Designing a minibinder against a DUF192 domain protein

The surface this binder covers has three parts: a short helix with exposed hydrophobic side chains, an extended stretch of backbone beside it, and a polar loop off to one side. It belongs to a DUF192 domain-containing protein from Gammaproteobacteria. All structures here are computed, and every reported effect rests on a prediction of the interface rather than a measurement.

Target sequence: MNNALTKIWCKIFLSTSMAFVMLTLGSIAKAEGQPQPQLPSIQLDVSGVPLEAELASTEIQRYMGLSFRKALAENSGMLFVYPSERPLTFTMRNTLIPLSIAFISAIPGTSDLVINEIQLMNVGPNQLFPSKQPAQFALEVNQGWFAANKIKPGDVIKRRWP

Starting binder, 83 residues: QDYYFRFASRDPSFLEELVEFLAQQAASRGSASDDESLEELREALERNDLAEAKRLFNAFMAKYNFSPDEYDFFYRLLFGREQ

The predicted pose of the binder on its target:
């Protein structure tokens, strides 16, 4: 009963278990790739709070967004700029850091912007984040940044001059 | 990032931006230079030769060893959201 065949089966089982553990560890999926180069940025006043925002103004810049980025500085974000108001839908595909998004409209007759709504965006490839009304801009920041600074819908965004 | 991307236009300024973006992405792999296959890809897209465009795209992605996640992401950019 405890012969060479039994020892061979134990060795095969252990080898299979080691391979299975390695495969399990190797199947922890993270989005791998290179982000777009850092985009030109502007200084924003978000309800009195300074934020440095990269401007994503072309279709490719908006498509890439913050994908493959490993980090976003504490008081930094990305402002997505559209030529006109439209329904917007965002995703976290290939996005490695938790974000919050503000959907934003222009204030008629001024250069100021207003936050329509804020949503949390957790890491994960399968969730869509549609705007509840047409918007012309979106601002992505680290998750928790709006809450930490008490920024709410209806708050005003202005360009800060250096 | 923006989810709804309509790749219905062969606008020359968009195609030029696309080629410049892909060249920049390839250069970051340590193999910098203007790759002539990207101009061929731009021309194939401009004339709506999707079979040629996909062949050139696949060769370019393989040449610079782009990741599977990058391949899917750029494939969606050029040809739509299908897997």
């Amino acid at each position: 009963m405890n012969n060479a065949l039994t020892k061979i089966w134990c060795k095969i089982f252990l080898s299979t278990s080691m391979a299975f553990v390695m495969l399990t560890l190797g199947s922890i999926a993270k989005a791998e790739g290179q982000p777009q180069p850092q985009l030109p940025s502007i200084q924003l006043d978000v309800s009195g709070v300074p934020l440095e925002a990269e401007l994503a103004s072309t279709e490719i810049q908006r498509y890439m967004g913050l994908s493959f980025r490993k980090a976003l500085a504490e008081n930094s974000g990305m402002l997505f700029v559209y030529p006109s108001e439209r329904p917007l839908t965002f995703t976290m595909r290939n996005t490695l850091i938790p974000l919050s998004i503000a959907f934003i409209s222009a204030i008629p007759g001024t250069s100021d912007l207003v936050i329509n709504e804020i949503q949390l965006m957790n890491v994960g490839p399968n969730q869509l984040f549609p705007s509840k009304q047409p918007a012309q801009f979106a601002l992505e920041v680290n998750q928790g940044w709006f809450a930490a600074n008490k920024i709410k819908p209806g708050d005003v965004i202005k360009r800060r001059w250096p | 990032q923006d989810y709804y991307f309509r790749f219905a236009s062969r606008d020359p300024s968009f195609l030029e931006e696309l080629v410049e973006f892909l060249a920049q992405q390839a250069a970051s792999r340590g193999s910098a230079s203007d790759d002539e296959s990207l101009e061929e890809l731009r021309e194939a897209l401009e004339r709506n030769d999707l079979a040629e465009a996909k062949r050139l795209f696949n060769a370019f992605m393989a040449k610079y060893n782009f990741s599977p996640d990058e391949y899917d992401f750029f494939y969606r950019l050029l040809f739509g959201r299908e897997q």

Each mutant carries several replacements in the binder and is compared with the parent sequence, the best design up to that point.

Problem: The claim is that the D2E, E17D, F21A mutant binds better than the parent sequence. Agree or disagree?

Solution: Disagree; it is predicted to bind far worse, with no reliable pose. In the parent, binder D2 hydrogen-bonds to target Y82, E17 hydrogen-bonds to target T58, and F21 rests on target I60 and M64. Changing the acids' lengths may misplace those bonds, while alanine removes a large hydrophobic surface.

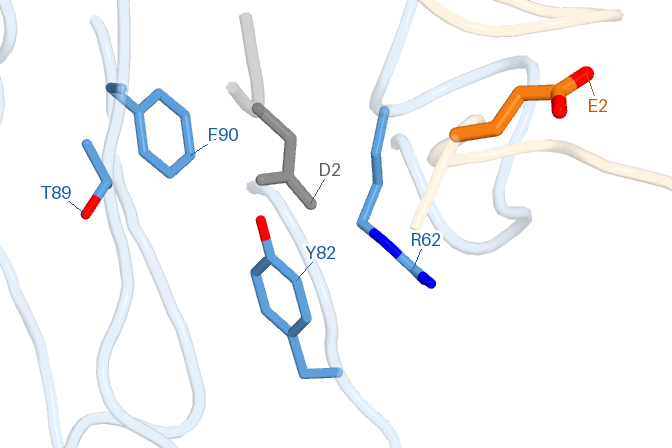
D2E overlaid on the parent's pose near target R62 and Y82, with the old side chain gray, the new one orange and target residues blue. Only one of the repeated predictions is pictured each time, with dashes for its possible hydrogen bonds; the text goes by what most predictions agree on, which may be fewer bonds.

Problem: Are D2W, Y4S, D69Y and E70S together deleterious to binding?

Solution: Yes, severely so in the prediction, which finds no convincing complex. Tryptophan may crowd the space by target R62 and Y82, and serine lacks the ring that touches target T89. Binder D69 and E70, in helix 4, also give up acids that hydrogen-bond to the backbone of target E32 and Q34.

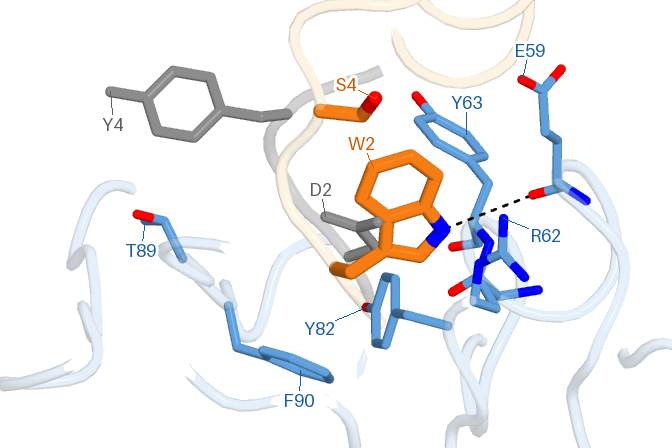
D2W and Y4S near target R62, Y63, Y82 and T89.

Problem: Would Q1N, D2V, Y3F and D11S hurt the binder's grip?

Solution: No, they are predicted to improve it, and this mutant becomes the parent sequence. In the binder's N-terminal loop, N1 and F3 preserve backbone hydrogen bonds to target T91 and T89. V2 trades the bond to target Y82 for contact with target F80 and F90, a greasy setting that plausibly suits valine. Binder R29 gains a hydrogen bond to target Q34, while position 11 has no lasting contact before or after. No replacement can take sole credit.

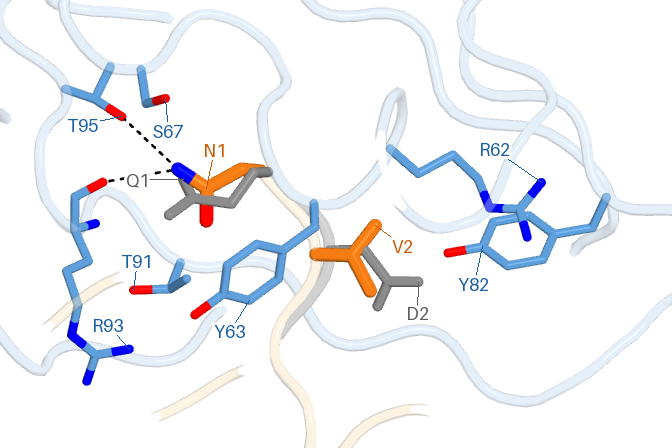
Q1N and D2V among target R62, Y82, T91, R93 and T95.

Problem: Do Y4N, F7E and L77F impair binding?

Solution: Yes, predicted binding is impaired. Binder position 4 loses its contact with target Y63, and R29 its bond to target Q34, although F77 reaches target I60 as well as Y63. Position 7 has no stable target contact in either form, so contacts cannot explain any effect of F7E.

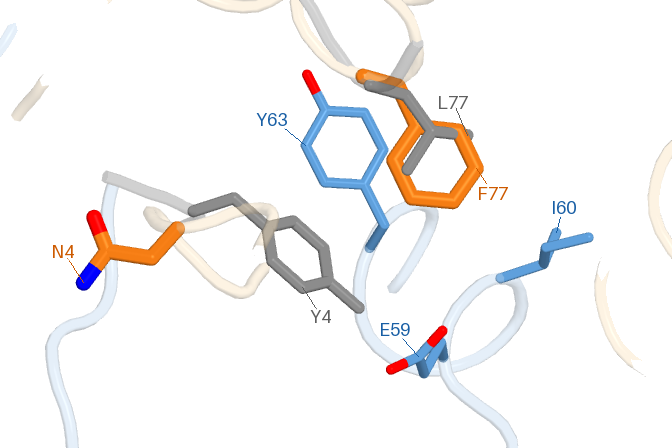
L77F and Y4N beside target E59, I60 and Y63, with the parent overlaid on the mutant's pose.

Problem: Where does the Y4N, S13E, L77F mutant land relative to the parent sequence?

Solution: On par in the prediction, so the parent stays. This time binder N4 remains against target Y63, and F77 spreads over target E59, I60 and Y63. Position 13 stays off the interface. The previous mutant differs only in carrying F7E instead of S13E, which suggests that residues outside the interface matter, perhaps by shaping the binder's loop.

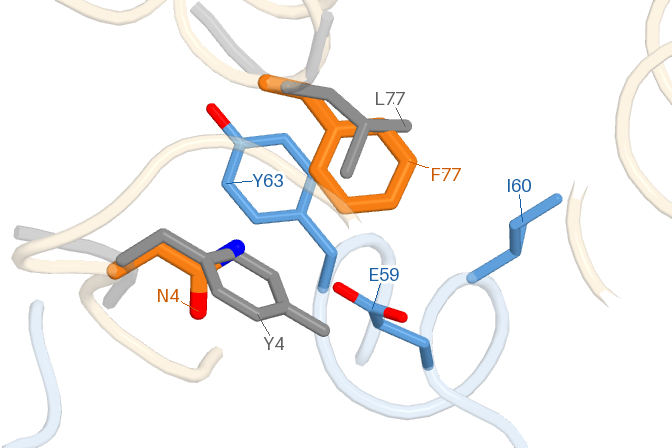
L77F and Y4N near target E59, I60 and Y63, with the parent superimposed.

Problem: The claim is that the V2I, L18D, E70K, L77M mutant is the better binder. Agree or disagree?

Solution: Disagree; predicted binding is far worse, and the placement is uncertain. L18D puts a charge where leucine lies against target I60, and E70K reverses the charge of a group that bonds to the backbone of target Q34. These seem likelier causes than the milder hydrophobic replacements facing target F80 and Y63.

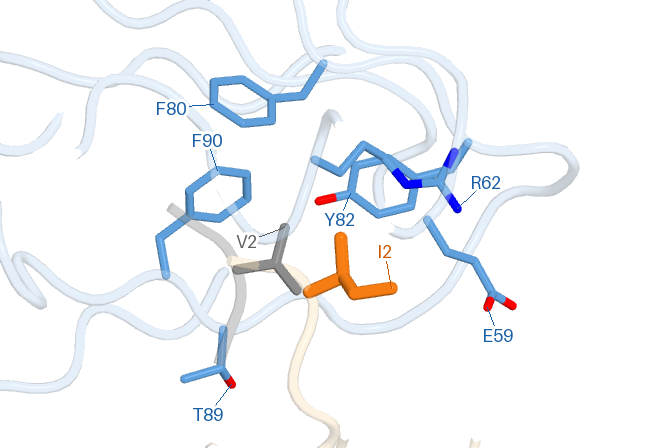
V2I near target R62, F80, Y82 and F90.

Problem: Is the combination V2D, F14D, E17Y, L77W deleterious to binding?

Solution: Yes, the predicted loss is large, with no dependable pose. Binder F14 and E17 both lie against target I60 from helix 1. Aspartate at 14 would replace a hydrophobic ring with a charge close to target E59, and tyrosine at 17 may disrupt the bond to target T58. V2D restores the starting residue, while L77W adds bulk by target Y63.

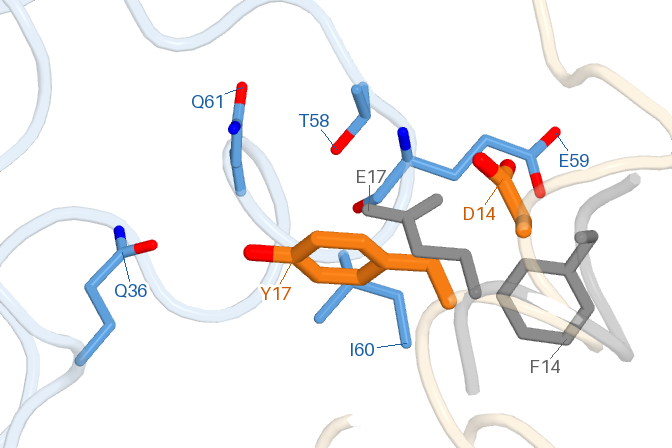
E17Y and F14D overlaid on the parent's pose at target T58, E59 and I60.

Problem: Would V2D, Q25M and F73L hurt the grip on the target?

Solution: No, binding is expected to hold steady, and the parent is kept. Binder D2 regains its bond to target Y82 while keeping the backbone bond to target R62. M25 touches target Q34 as glutamine does. L73 loses target S67, R93 and N94 but still covers Y63, M64 and F68, which may be the contacts that matter most there.

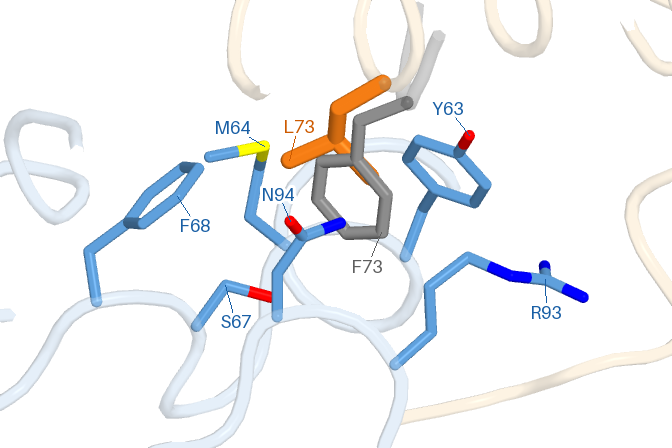
F73L among target Y63, M64, F68 and R93.

Problem: Do S9N, S28V, E70L and R76W impair binding?

Solution: Yes, predicted binding is heavily impaired, and no clear pose emerges. Valine and leucine side chains cannot make the hydrogen bonds that binder S28 and E70 form with target Q34, a possible cause. R76W removes a positive charge beside target R93 but adds bulk, and S9 only grazes target E59 in the parent.

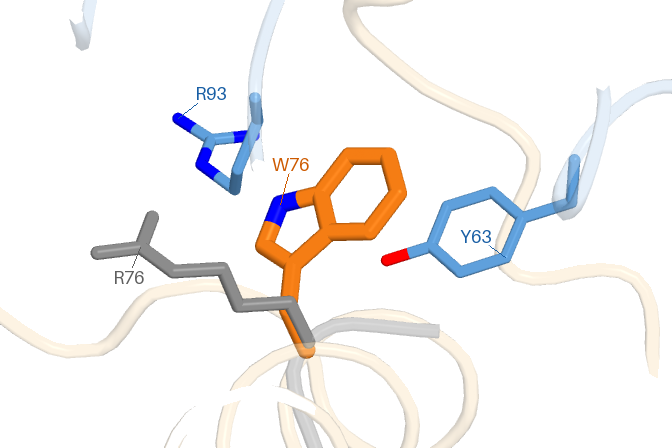
R76W overlaid on the parent's pose near target Y63 and R93.

Problem: Where does the N1Y, V2E, S67K, D69E mutant land relative to the parent sequence?

Solution: Below it in the prediction. Binder Y1 adds packing against target Y63 and R93 but loses the hydrogen bond to target T95. E2 gains a salt bridge with target R62 but loses the backbone bond to it. Binder positions 67 and 69 both release the backbone of target E32. The new contacts apparently fail to repay the lost hydrogen bonds.

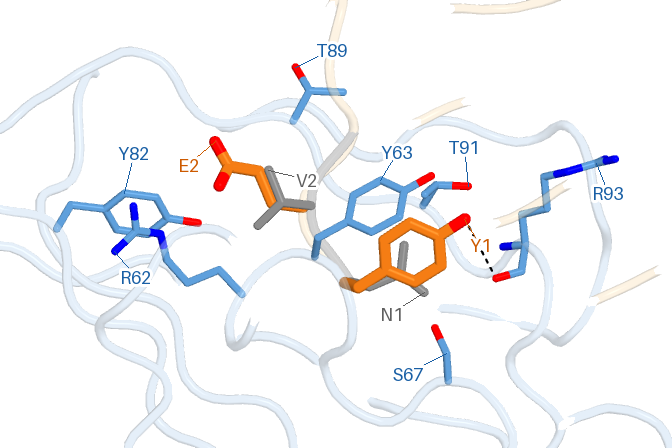
N1Y and V2E among target R62, Y63, Y82, T91 and R93.

Problem: The claim is that the E17R, S67T, D69N, R76K mutant binds better than its parent. Agree or disagree?

Solution: Disagree; it is predicted to bind much worse and finds no settled position. The replacements at 67 and 69, which bond to target E32, and at 76, beside target R93, are conservative. E17R is the most drastic, putting a long positive side chain where glutamate bonds to target T58, though its effect is not isolated.

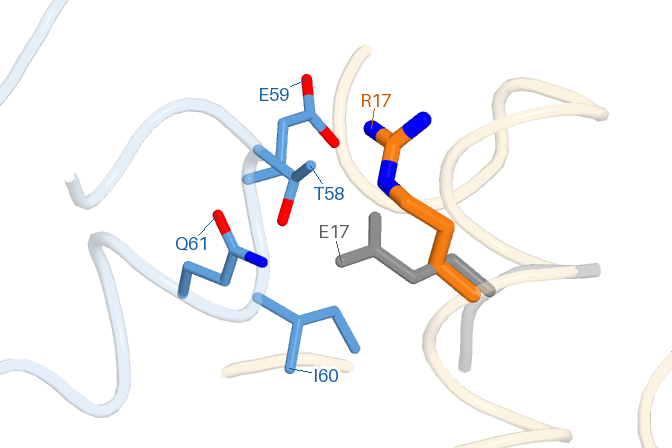
E17R overlaid on the parent's pose beside target T58 and I60.

Problem: Are F3L, S9G, F14M and S28W deleterious to binding?

Solution: Yes, strongly so in the model, which leaves the pose unresolved. The binder loses the ring at 3 that lies on target T89, T91 and L128, and the ring at 14 on target E59 and I60. Their substitutes may fit less snugly, glycine may loosen the loop, and S28W removes the hydroxyl that bonds to target Q34.

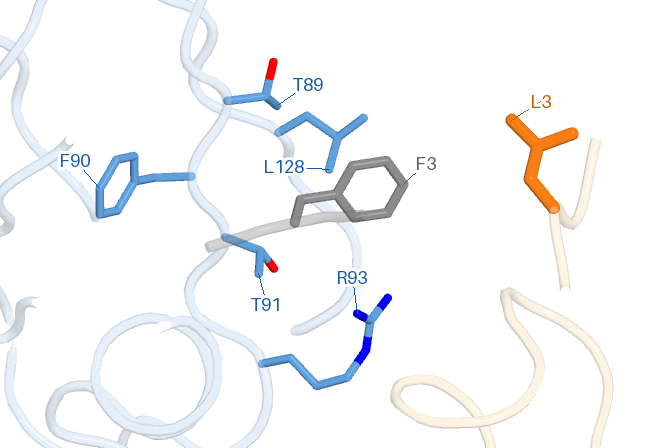
F3L overlaid on the parent's pose near target T89, T91 and L128.

Problem: Would N1Y, F21L, Q25K and F73V hurt the binder's grip?

Solution: Yes, they are predicted to weaken it greatly. Binder Y1 only brushes the target, without asparagine's hydrogen bonds, and V2 loses its backbone bond to target R62. L21 leaves target I60 and M64 for P37, while V73 covers less than phenylalanine. K25 adds bonds to the backbone of target Q34 and P35, seemingly too little to offset the loosened N-terminus and hydrophobic contact.

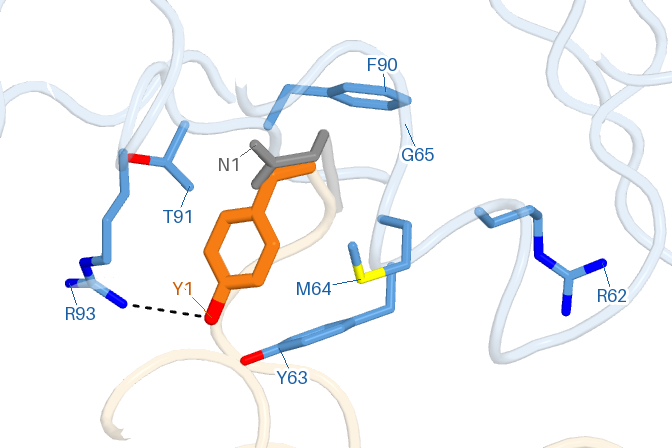
N1Y near target R62, Y63, T91 and R93.

Problem: Do V2I, Y4L and E17F impair binding?

Solution: Yes, the predicted impairment is severe, with no trustworthy complex. Phenylalanine at 17 cannot hydrogen-bond to target T58, and leucine at 4 removes the ring against target Y63. Isoleucine might also be a tight fit beside target F80 and F90, so the cause remains open.

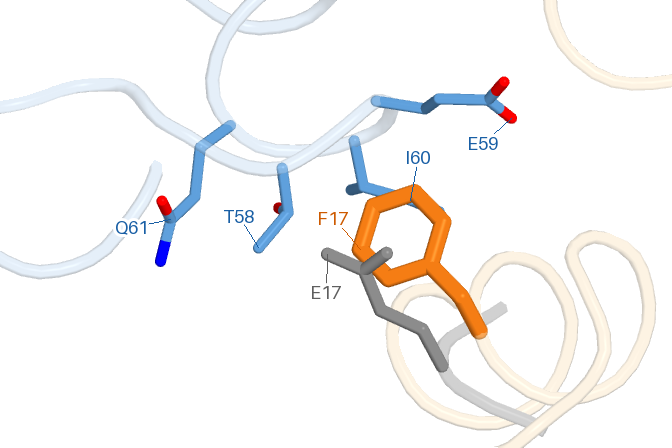
E17F overlaid on the parent's pose near target T58 and I60.

Problem: Where does the V2T, F3D, R29D, E70K mutant land relative to the parent sequence?

Solution: Far below it in the prediction, without a credible pose. V2T and F3D put polar groups against target F80, F90 and L128, probably a poor match when combined. R29D and E70K reverse the charges of side chains that hydrogen-bond to target Q34.

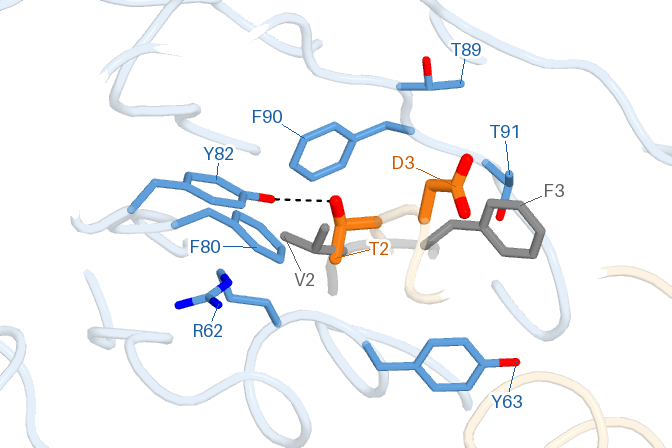
V2T and F3D near target R62, F80, T89, F90 and T91.

Problem: The claim is that the F21L, Q25S, R29K, L77I mutant is the better binder. Agree or disagree?

Solution: Disagree; predicted binding falls sharply, and the pose is indeterminate. Binder F21 spans target Q36, I60 and M64, and leucine may be too small for that role, as its earlier shift suggests. Q25S and R29K also alter side chains meeting target Q34, and L77I reshapes the contact with target Y63.

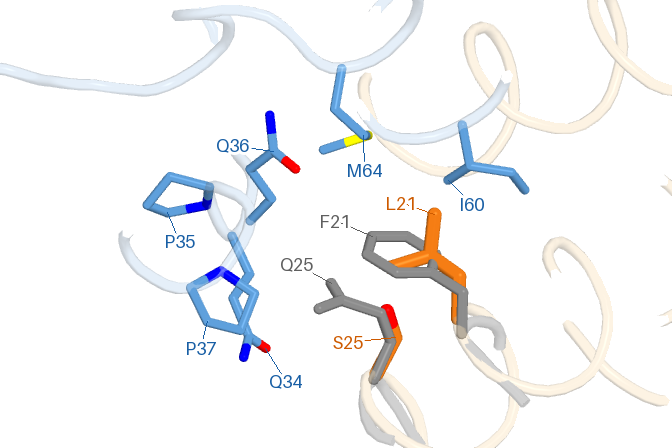
F21L and Q25S overlaid on the parent's pose near target Q34, Q36, I60 and M64.

Problem: Is the combination R76E, L77F, E82P deleterious to binding?

Solution: No, it is predicted to be advantageous, and it becomes the parent sequence. Binder R76 sits against the like charge of target R93, whereas E76 forms a salt bridge with it. F77 extends from target Y63 onto E59 and I60, and binder Y4 and S9 gain hydrogen bonds to target E59. Binder position 82 makes no persistent contact either way. Earlier mutants with L77F bring no gain, so the salt bridge is an attractive explanation, but it is never tested alone.

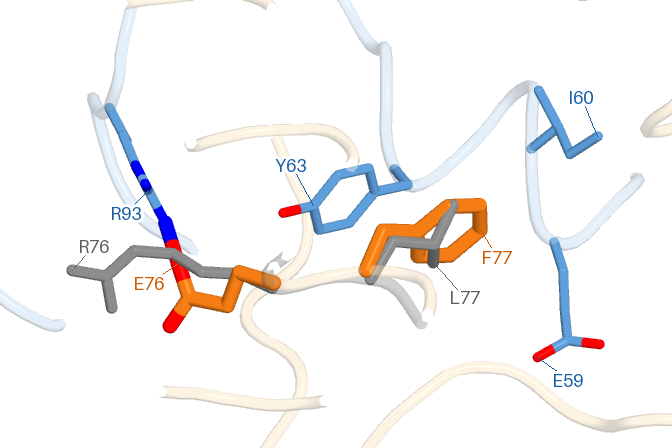
L77F and R76E facing target E59, I60, Y63 and R93.

Problem: Would S9Y, F14N, E17Q and E70S hurt the grip on the target?

Solution: Yes, they are expected to weaken it greatly, leaving no well-defined complex. Binder S9 now hydrogen-bonds to target E59, where tyrosine may not fit. Asparagine at 14 removes hydrophobic cover from target I60, glutamine at 17 may bond less strongly to target T58, and serine at 70 is probably too short to reach target Q34.

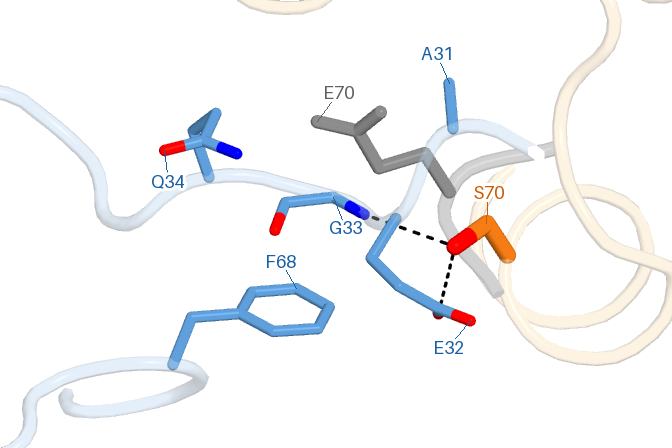
E70S beside target G33, Q34 and F68.

The best design overall carries Q1N, D2V, Y3F, D11S, R76E, L77F and E82P. It is predicted to bind far better than the starting design, with a confidently modelled interface.

Final sequence: NVFYFRFASRSPSFLEELVEFLAQQAASRGSASDDESLEELREALERNDLAEAKRLFNAFMAKYNFSPDEYDFFYEFLFGRPQ

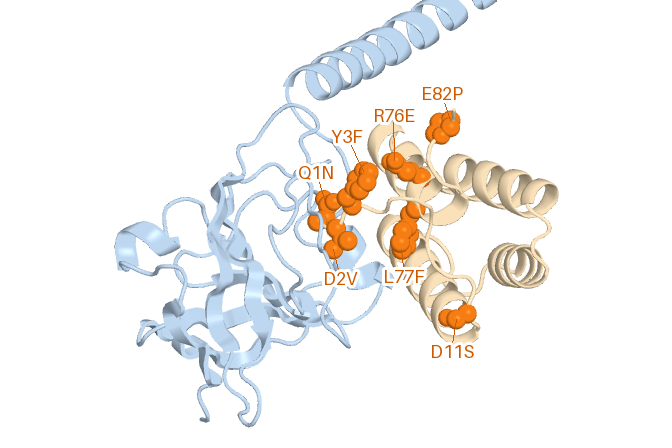
The final complex, with the target pale blue, the binder pale orange and the side chains that differ from the start as orange spheres.

The predictions favor a binder whose first three residues hydrogen-bond through their backbone to target T91, R62 and T89. That suits asparagine or glutamine at binder position 1, a compact valine or aspartate at 2, and an aromatic ring at 3. They also favor hydrophobic cover over target I60, Y63 and M64, supplied by binder F14, L18, F21, F73, F74 and F77, with leucine apparently tolerated at 73.

Around this core, the favored polar contacts are binder E17 with target T58, binder Y4 and S9 with target E59, and an acid at 76 opposite target R93. Binder S28, R29, S67, D69 and E70 hold the target loop at E32 and Q34.

The predictions argue against bulk at binder positions 1 and 2, charges against target I60, and replacing binder F14, E17, F21 or E70. Every mutant that alters one of those four fares far worse, although always alongside other replacements.